# Nanobody mutations against a site-specific DNA-methyltransferase (adenine-specific)

Target sequence: MKYMGSKNKYAKEILPIILKDRKPGQYYVEPFVGGFNLIDKVSGNRIANDSNKYLIELFRAIQQGWIPPESIDEETYNDIKFNKDNYPPYLVGFVGFGCSFGGVFFAGYARGDSNKGHKRNYCLESRSNILNQRIGLQNIVINNLDYRHLIIPENSIIYCDPPYQGTKSYSDKFDNNIFWNWIIELAEGGGHTVFVSEYNAPEEYFECVWSKEVIVNIDNNRKSKREIEKLFIYNPI

Starting nanobody, numbered sequentially along the chain: QVQLQESGGGLVQAGGSLRLSCAASGSISSDITVTWYRQAPGKQREWVATMLESGELKYASSVEGRFTLSRDNAKNTVYLQMNSLKPEDTAVYYCNLRVKRRRYWGQGTQVTVSS

Modelled complex:
Amino acid sequence: MKYMGSKNKYAKEILPIILKDRKPGQYYVEPFVGGFNLIDKVSGNRIANDSNKYLIELFRAIQQGWIPPESIDEETYNDIKFNKDNYPPYLVGFVGFGCSFGGVFFAGYARGDSNKGHKRNYCLESRSNILNQRIGLQNIVINNLDYRHLIIPENSIIYCDPPYQGTKSYSDKFDNNIFWNWIIELAEGGGHTVFVSEYNAPEEYFECVWSKEVIVNIDNNRKSKREIEKLFIYNPI
Amino acid sequence: QVQLQESGGGLVQAGGSLRLSCAASGSISSDITVTWYRQAPGKQREWVATMLESGELKYASSVEGRFTLSRDNAKNTVYLQMNSLKPEDTAVYYCNLRVKRRRYWGQGTQVTVSS
């Protein structure tokens, strides 16, 4: 589903690396699942977590058979944005991520034209995308916790896509030092295999096993920056 | 430079006990993480237990309640007390020590549990 910082376009490249040595019955765990764009492609035992309740309620509702609306006008978008308590949480999640610019939670009503000059219906596009994910969502254990409170089975494969510094949504403050201390301690006990998507990782603990140069839009004024996306594995030498 | 020496392995009957030692020589800070792994023939290495820098102890579910970590700071030695041993505990046991950003491995000690 549309979500800022999604790794969906890299899934075919990074999932084979992440899952290379996966054993039968081994859990695949995403503490920062976001738009479910990798975990929906993984088979078997899976645990998803995110701290955003509206995101989680959306994917729980889709898992249970909820069908998103085909259209949302800007007046309704803004009413939901400013009166979230008057609407079901899963509708707030769908509108806030799927109908917003860049997949950023309520960052502005998404609008534009298709390649053929017709008005795009971003609500319908997001509806179609999340309904295509539904089969892949079945039997995922879905959590809405602070990542530090997530209970992870021993010997899990853990993939973390935490918020990048400087690319975070307007409302979130993420302490990278707390995250790195947490994931290192987690990786040193419990027998886990740990992967992290980031620009940089502590070199004494993590090895880069995949990288790709990407173009990142810095703002909605078409400014862009070249970055190197990296996948790290915990394996200090 | 740190060198590790594992000892205390051997042959024991099911239900018996062994005490493994991981002794470190050289200059070591008190801020260490010690992890025991084991590897049976033809299998991948398996996590057994960890003593974190904080002193927190973690155990694999297969050994919890039967195995106990302890440390003698005066001897720079970490112990793995293994009680109620089972044939499935048969493996080479390895000690891994992390001191700051460096890791050290022992050569391993064989544990064989006969039925």

All structures and binding effects here are model predictions, and experiments might show otherwise.

## R98T

The R98T candidate was predicted to interact far more weakly than its parent, the starting design. In CDR3, Arg98 had formed a salt bridge with target Glu188 and rested against Tyr205. The candidate had no reliable pose, perhaps because threonine was too short to reach this patch.

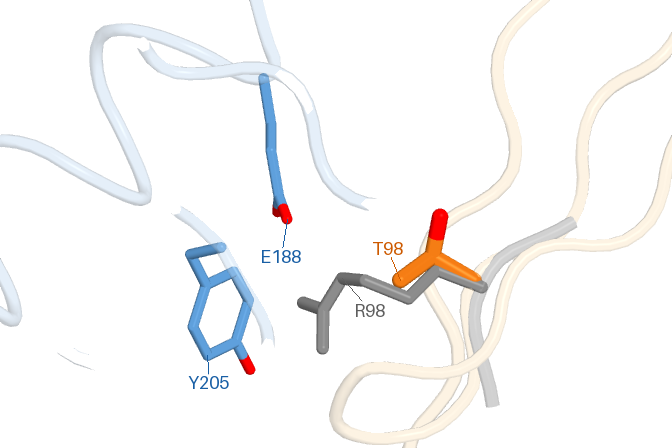
R98T laid onto the parent's pose near Glu188 and Tyr205, with the old side chain gray, the new one orange and target residues blue. Each close-up shows one of several predicted models, with close polar atoms joined by dashes; the discussion ignores those that don't recur across predictions.

## S29T and R103E

With S29T and R103E in place, predicted binding fell sharply, and no convincing pose emerged. Ser29 in CDR1 had no steady contact, whereas Arg103 in CDR3 had hydrogen-bonded to target Tyr234 and leaned on Pro236. The charge reversal was the likelier cause, though it was not tested alone.

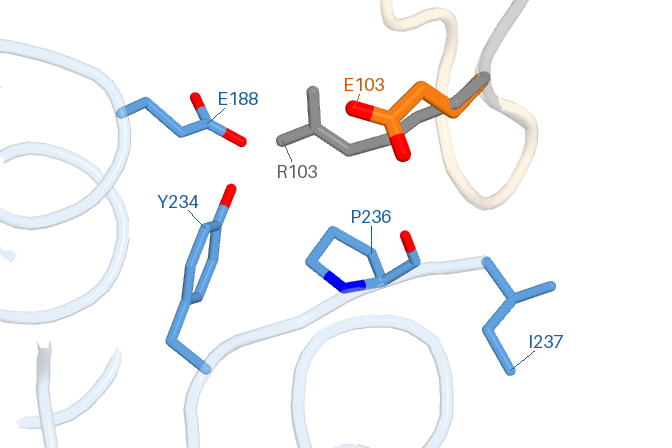
R103E laid onto the parent's pose near target Glu188, Tyr234, Pro236 and Ile237.

## R98E

All told, the R98E candidate was predicted to bind far more weakly. Its placement was uncertain, but swapping the salt-bridging arginine for an acid would probably bring repulsion from target Glu188.

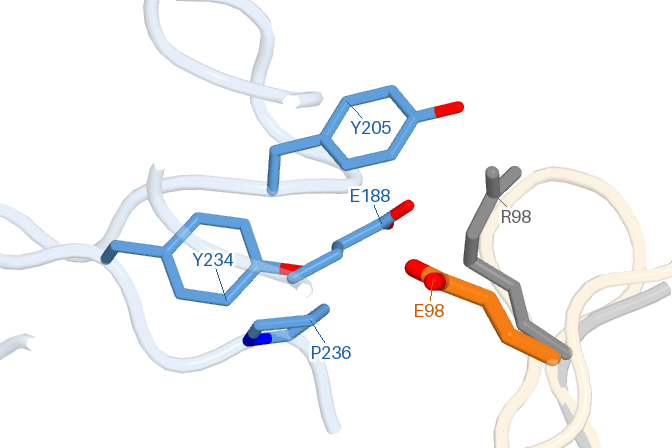
R98E laid onto the parent's pose near target Glu188, Tyr205, Tyr234 and Pro236.

## V99Y

The V99Y candidate kept about the parent's predicted strength and was not carried forward. Neither valine nor tyrosine at this CDR3 position touched the target steadily. Nearby Arg101 gained a salt bridge to target Glu204, without evident benefit.

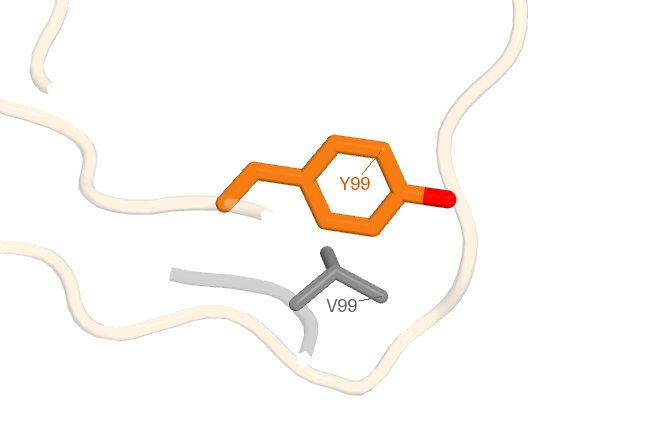
V99Y, with no target residue close enough to be drawn.

## R98L

With R98L in place, predicted binding stayed about level, and the parent was retained. Leucine gave up the salt bridge and the Tyr205 contact but packed against target Glu188, while the binder's Thr50 and Lys58 settled against target Gly189. Packing could apparently substitute for positive charge here.

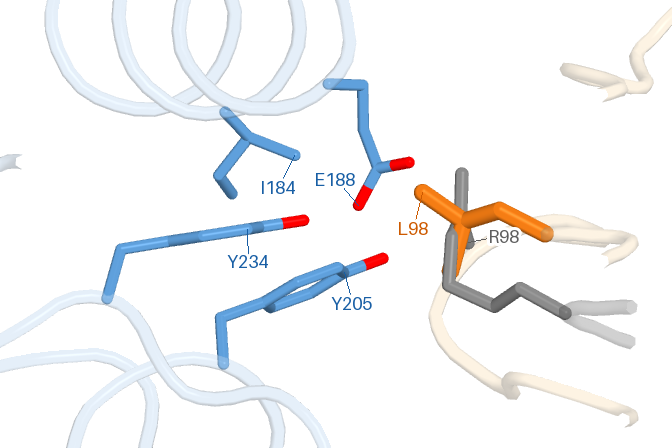
R98L near target Ile184, Glu188, Tyr205 and Tyr234.

## L52S and E53R

Overall, the L52S and E53R candidate was predicted to bind more strongly, and it became the parent. In CDR2, Leu52 had only grazed target Glu188, and Glu53 had no steady partner. Now Ser52 hydrogen-bonded to target Glu185, and Arg53 lay against Glu188 and formed a salt bridge with it. Framework Tyr37 also gained packing with target Ile237. A hydroxyl and a positive charge both plausibly suited this acidic patch, but their contributions could not be separated.

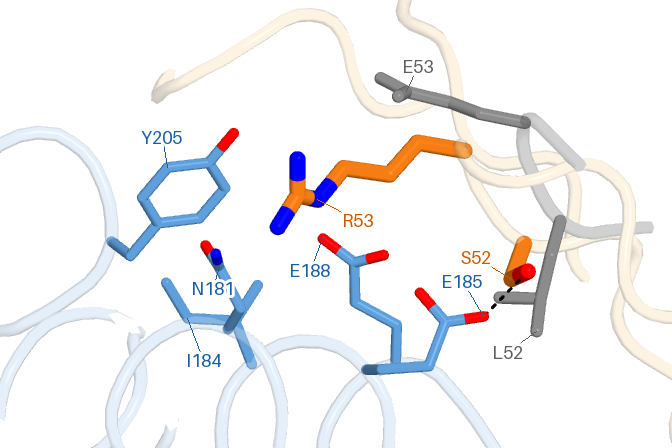
L52S and E53R near target Asn181, Ile184, Glu185, Glu188 and Tyr205.

## K100R

The interaction made by the K100R candidate lost predicted strength against the parent. Lys100 in CDR3 had brushed target Glu204, whereas arginine packed against Ile237. Framework Trp47 gained contacts, but Thr33 and Thr50 lost theirs with target Glu188, and Tyr37 left Ile237. Despite the conserved charge, the larger side chain seemed to shift the interface unfavorably.

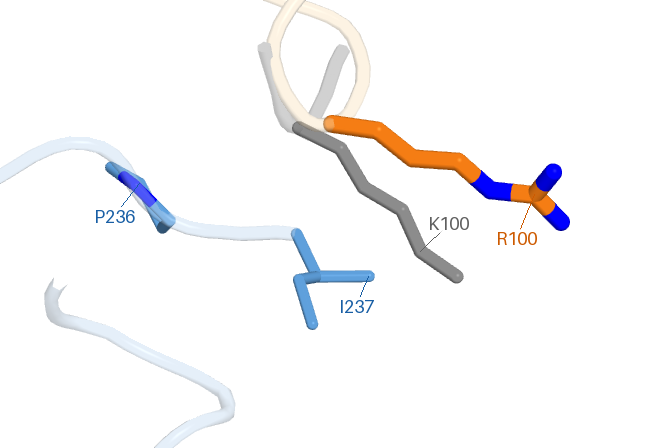
K100R near target Pro236 and Ile237, with the parent laid onto the new pose.

## S52H

With S52H in place, predicted binding fell. Histidine traded serine's hydrogen bond to target Glu185 for packing against Glu188, and the binder's Thr33 and Arg53 stopped packing there. The ring may have crowded its neighbors.

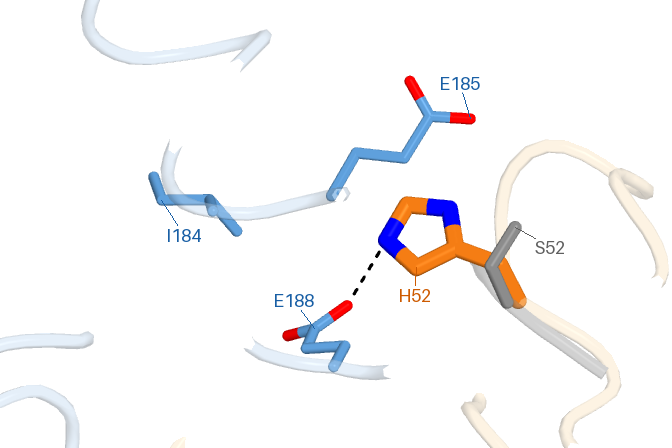
S52H near target Ile184, Glu185 and Glu188.

## R98E and R101Y

Taken together, R98E and R101Y gave far weaker predicted binding and no dependable pose. In this parent, Arg98 had hydrogen-bonded to target Tyr234 and the Glu204 backbone, and packed against Tyr205 and Tyr234. Arg101 had lain along target Glu203 and Glu204, bonding to the Glu203 backbone. R98E had already been damaging alone, so tyrosine's effect remained unknown.

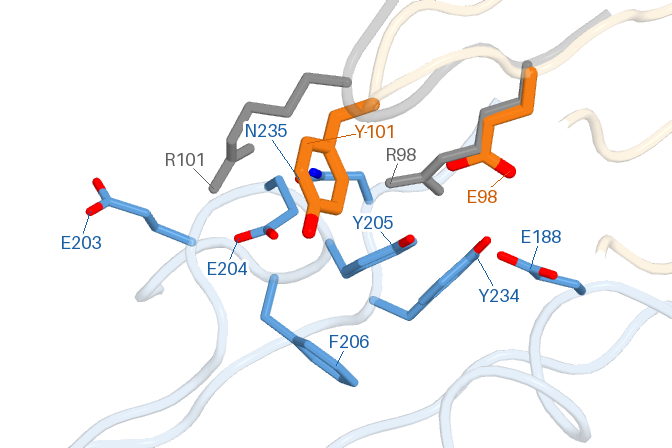
R98E and R101Y laid onto the parent's pose near target Glu188, Glu203, Glu204, Tyr205 and Tyr234.

## S54H and R101Q

The S54H and R101Q candidate lost much of the parent's predicted strength and could not be placed with confidence. Ser54 in CDR2 had hydrogen-bonded to target Glu185, and Arg101 had engaged the acidic loop at Glu203 and Glu204. Added bulk at 54, lost charge at 101, or both could have been responsible.

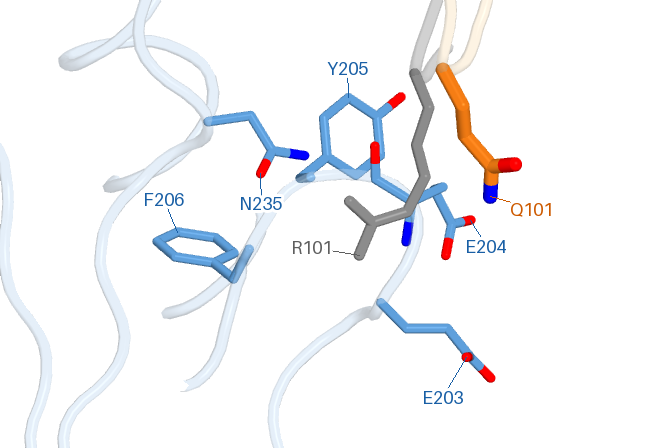
R101Q laid onto the parent's pose near target Glu203, Glu204, Tyr205, Phe206 and Asn235.

## S54T

With S54T in place, predicted binding rose, and this candidate became the parent. Threonine kept the hydrogen bond to target Glu185 and added packing against it, presumably through its extra methyl group. Arg53 gained contact with target Ile184, and Lys58 gained a hydrogen bond to the Glu188 backbone as Thr50 lost its own.

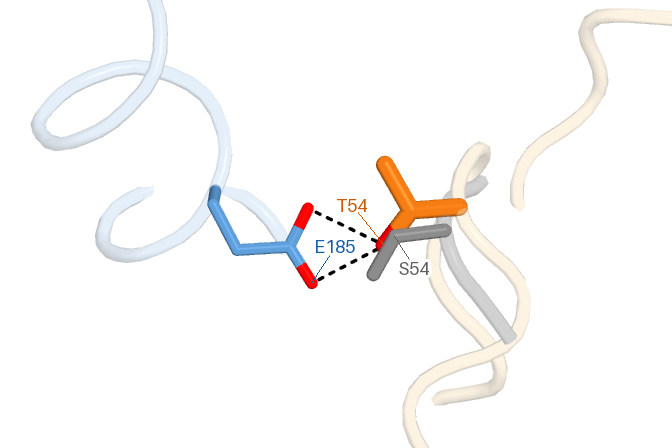
S54T beside target Glu185.

## R53K and K58L

All told, the R53K and K58L candidate was predicted to bind more weakly. Arg53 had formed salt bridges with target Glu185 and Glu188 and packed against Ile184 and Tyr205, while Lys58 in CDR2 had bonded to the backbones of both glutamates. The candidate adopted a different pose, with Lys53 paired to target Glu75 and Leu58 against Pro69 and Leu91. One or both original residues probably helped hold the nanobody at its site.

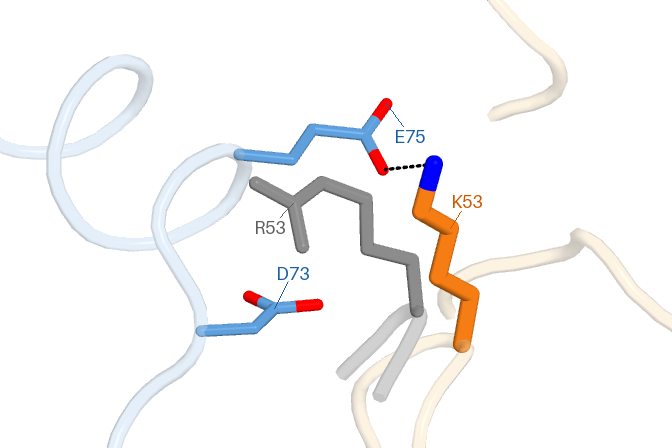
R53K near target Asp73 and Glu75, with the parent laid onto the new pose.

## S52T and R98F

The interaction made by the S52T and R98F candidate was predicted to be far weaker than the parent's. Thr52 packed against target Glu188 in place of serine's bond to Glu185. Phe98 touched target Pro236, giving up arginine's contacts with Glu204, Tyr205 and Tyr234. The methyl group that helped at 54 may not have fitted at 52, though phenylalanine could equally have caused the loss.

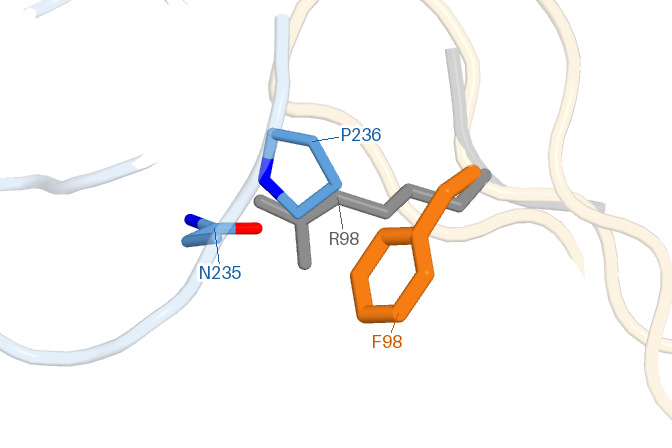
R98F near target Asn235 and Pro236, with the parent laid onto the new pose.

## R53K and E56D

With R53K and E56D in place, predicted binding dropped steeply. Lys53 kept none of arginine's contacts. In the same loop, Glu56 had sat near the like-charged target Glu185, whereas Asp56 had no steady contact. Ser52 and Thr54 also lost their bonds to Glu185. Arginine's broad guanidinium group may have mattered beyond its charge, but R53K was never tested alone.

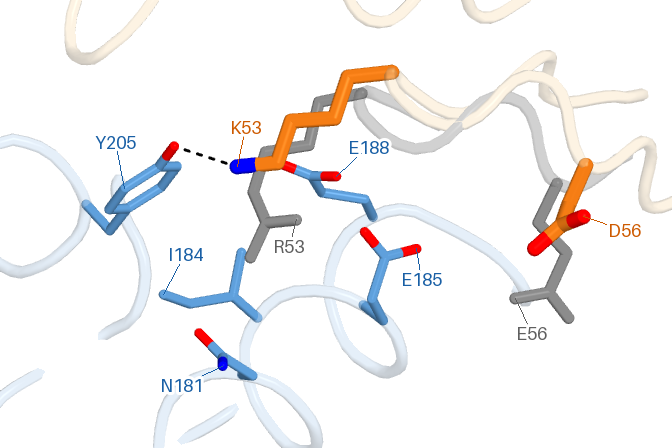
R53K and E56D near target Asn181, Ile184, Glu185, Glu188 and Tyr205.

## T54S and K100Q

On balance, the T54S and K100Q candidate was predicted to bind far more weakly. Ser54 still bonded to target Glu185 but no longer packed against it, and Gln100 lost lysine's light contacts with target Glu204 and Asn235. Arg53 also lost packing with target Ile184 and Glu188. Undoing S54T probably explained part of the decline, and removing a positive charge may have added to it.

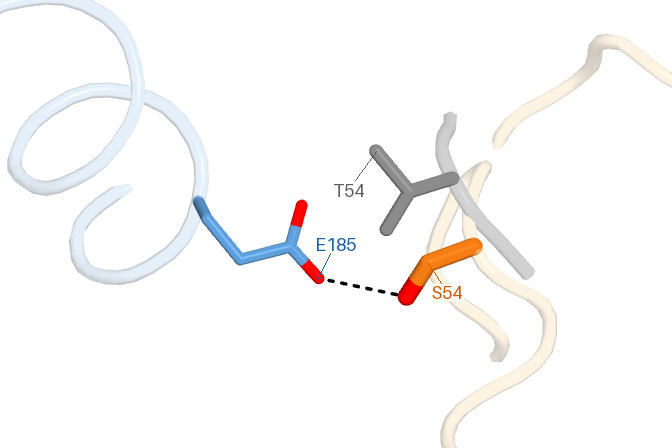
T54S beside target Glu185.

## T33A

The T33A candidate gained predicted strength over the parent and replaced it. In CDR1, Thr33 had both packed against and hydrogen-bonded to target Glu188, and alanine kept only the packing. Arg98 also lost its bond to the target's Glu204 backbone and its packing with Tyr234. These losses did not explain the gain, although a smaller residue may have left more room around Glu188.

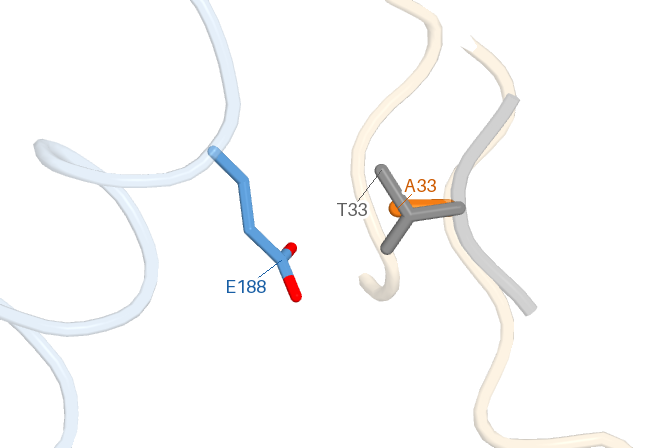
T33A beside target Glu188.

## The resulting design

The best design carried T33A, L52S, E53R and S54T. It was predicted to bind far more strongly than the start, with a confidently modelled interface.

Its sequence: QVQLQESGGGLVQAGGSLRLSCAASGSISSDIAVTWYRQAPGKQREWVATMSRTGELKYASSVEGRFTLSRDNAKNTVYLQMNSLKPEDTAVYYCNLRVKRRRYWGQGTQVTVSS

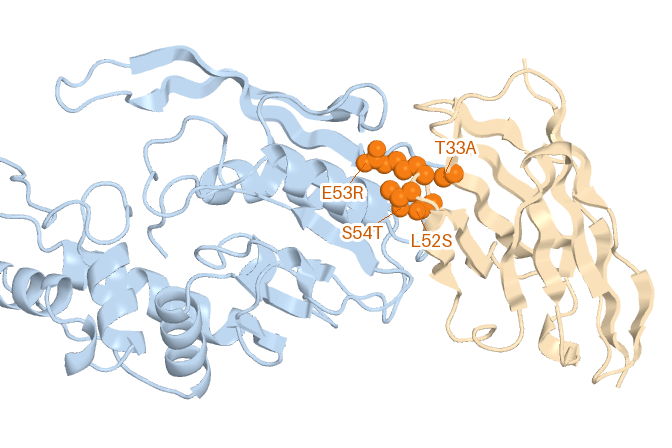
The whole final complex, with the target pale blue, the binder pale orange and side chains that differ from the start shown as orange spheres.

## What the predictions favored

The predictions favored a binder built around target Glu185 and Glu188. In CDR2, that meant small hydroxyl side chains, Ser52 and Thr54, bonding to Glu185, with Arg53 lying across Ile184, Glu188 and Tyr205, and Lys58 bonding to both glutamates. In CDR1, alanine was preferred to threonine at 33.

In CDR3, the predictions supported keeping Arg98 against target Glu188, Tyr205 and Tyr234, although leucine was tolerated in the starting design. Lys100 and Arg101 met the acidic loop around target Glu204, and Arg103 reached Asn235 and Ile237. Framework positions were never varied but supplied contacts too: Trp47 covered target Gly189 to Gly191, Tyr37 and Trp105 flanked Ile237, and Ser61 bonded to Glu154.

The substitutions to avoid, by prediction, were glutamate or threonine at 98, histidine at 52 and arginine at 100. Replacing Arg53, Lys58, Arg101 or Arg103 also looked risky, though that evidence came only from paired mutations. Positive charge generally suited this acidic surface, but side-chain size and shape appeared to matter as well.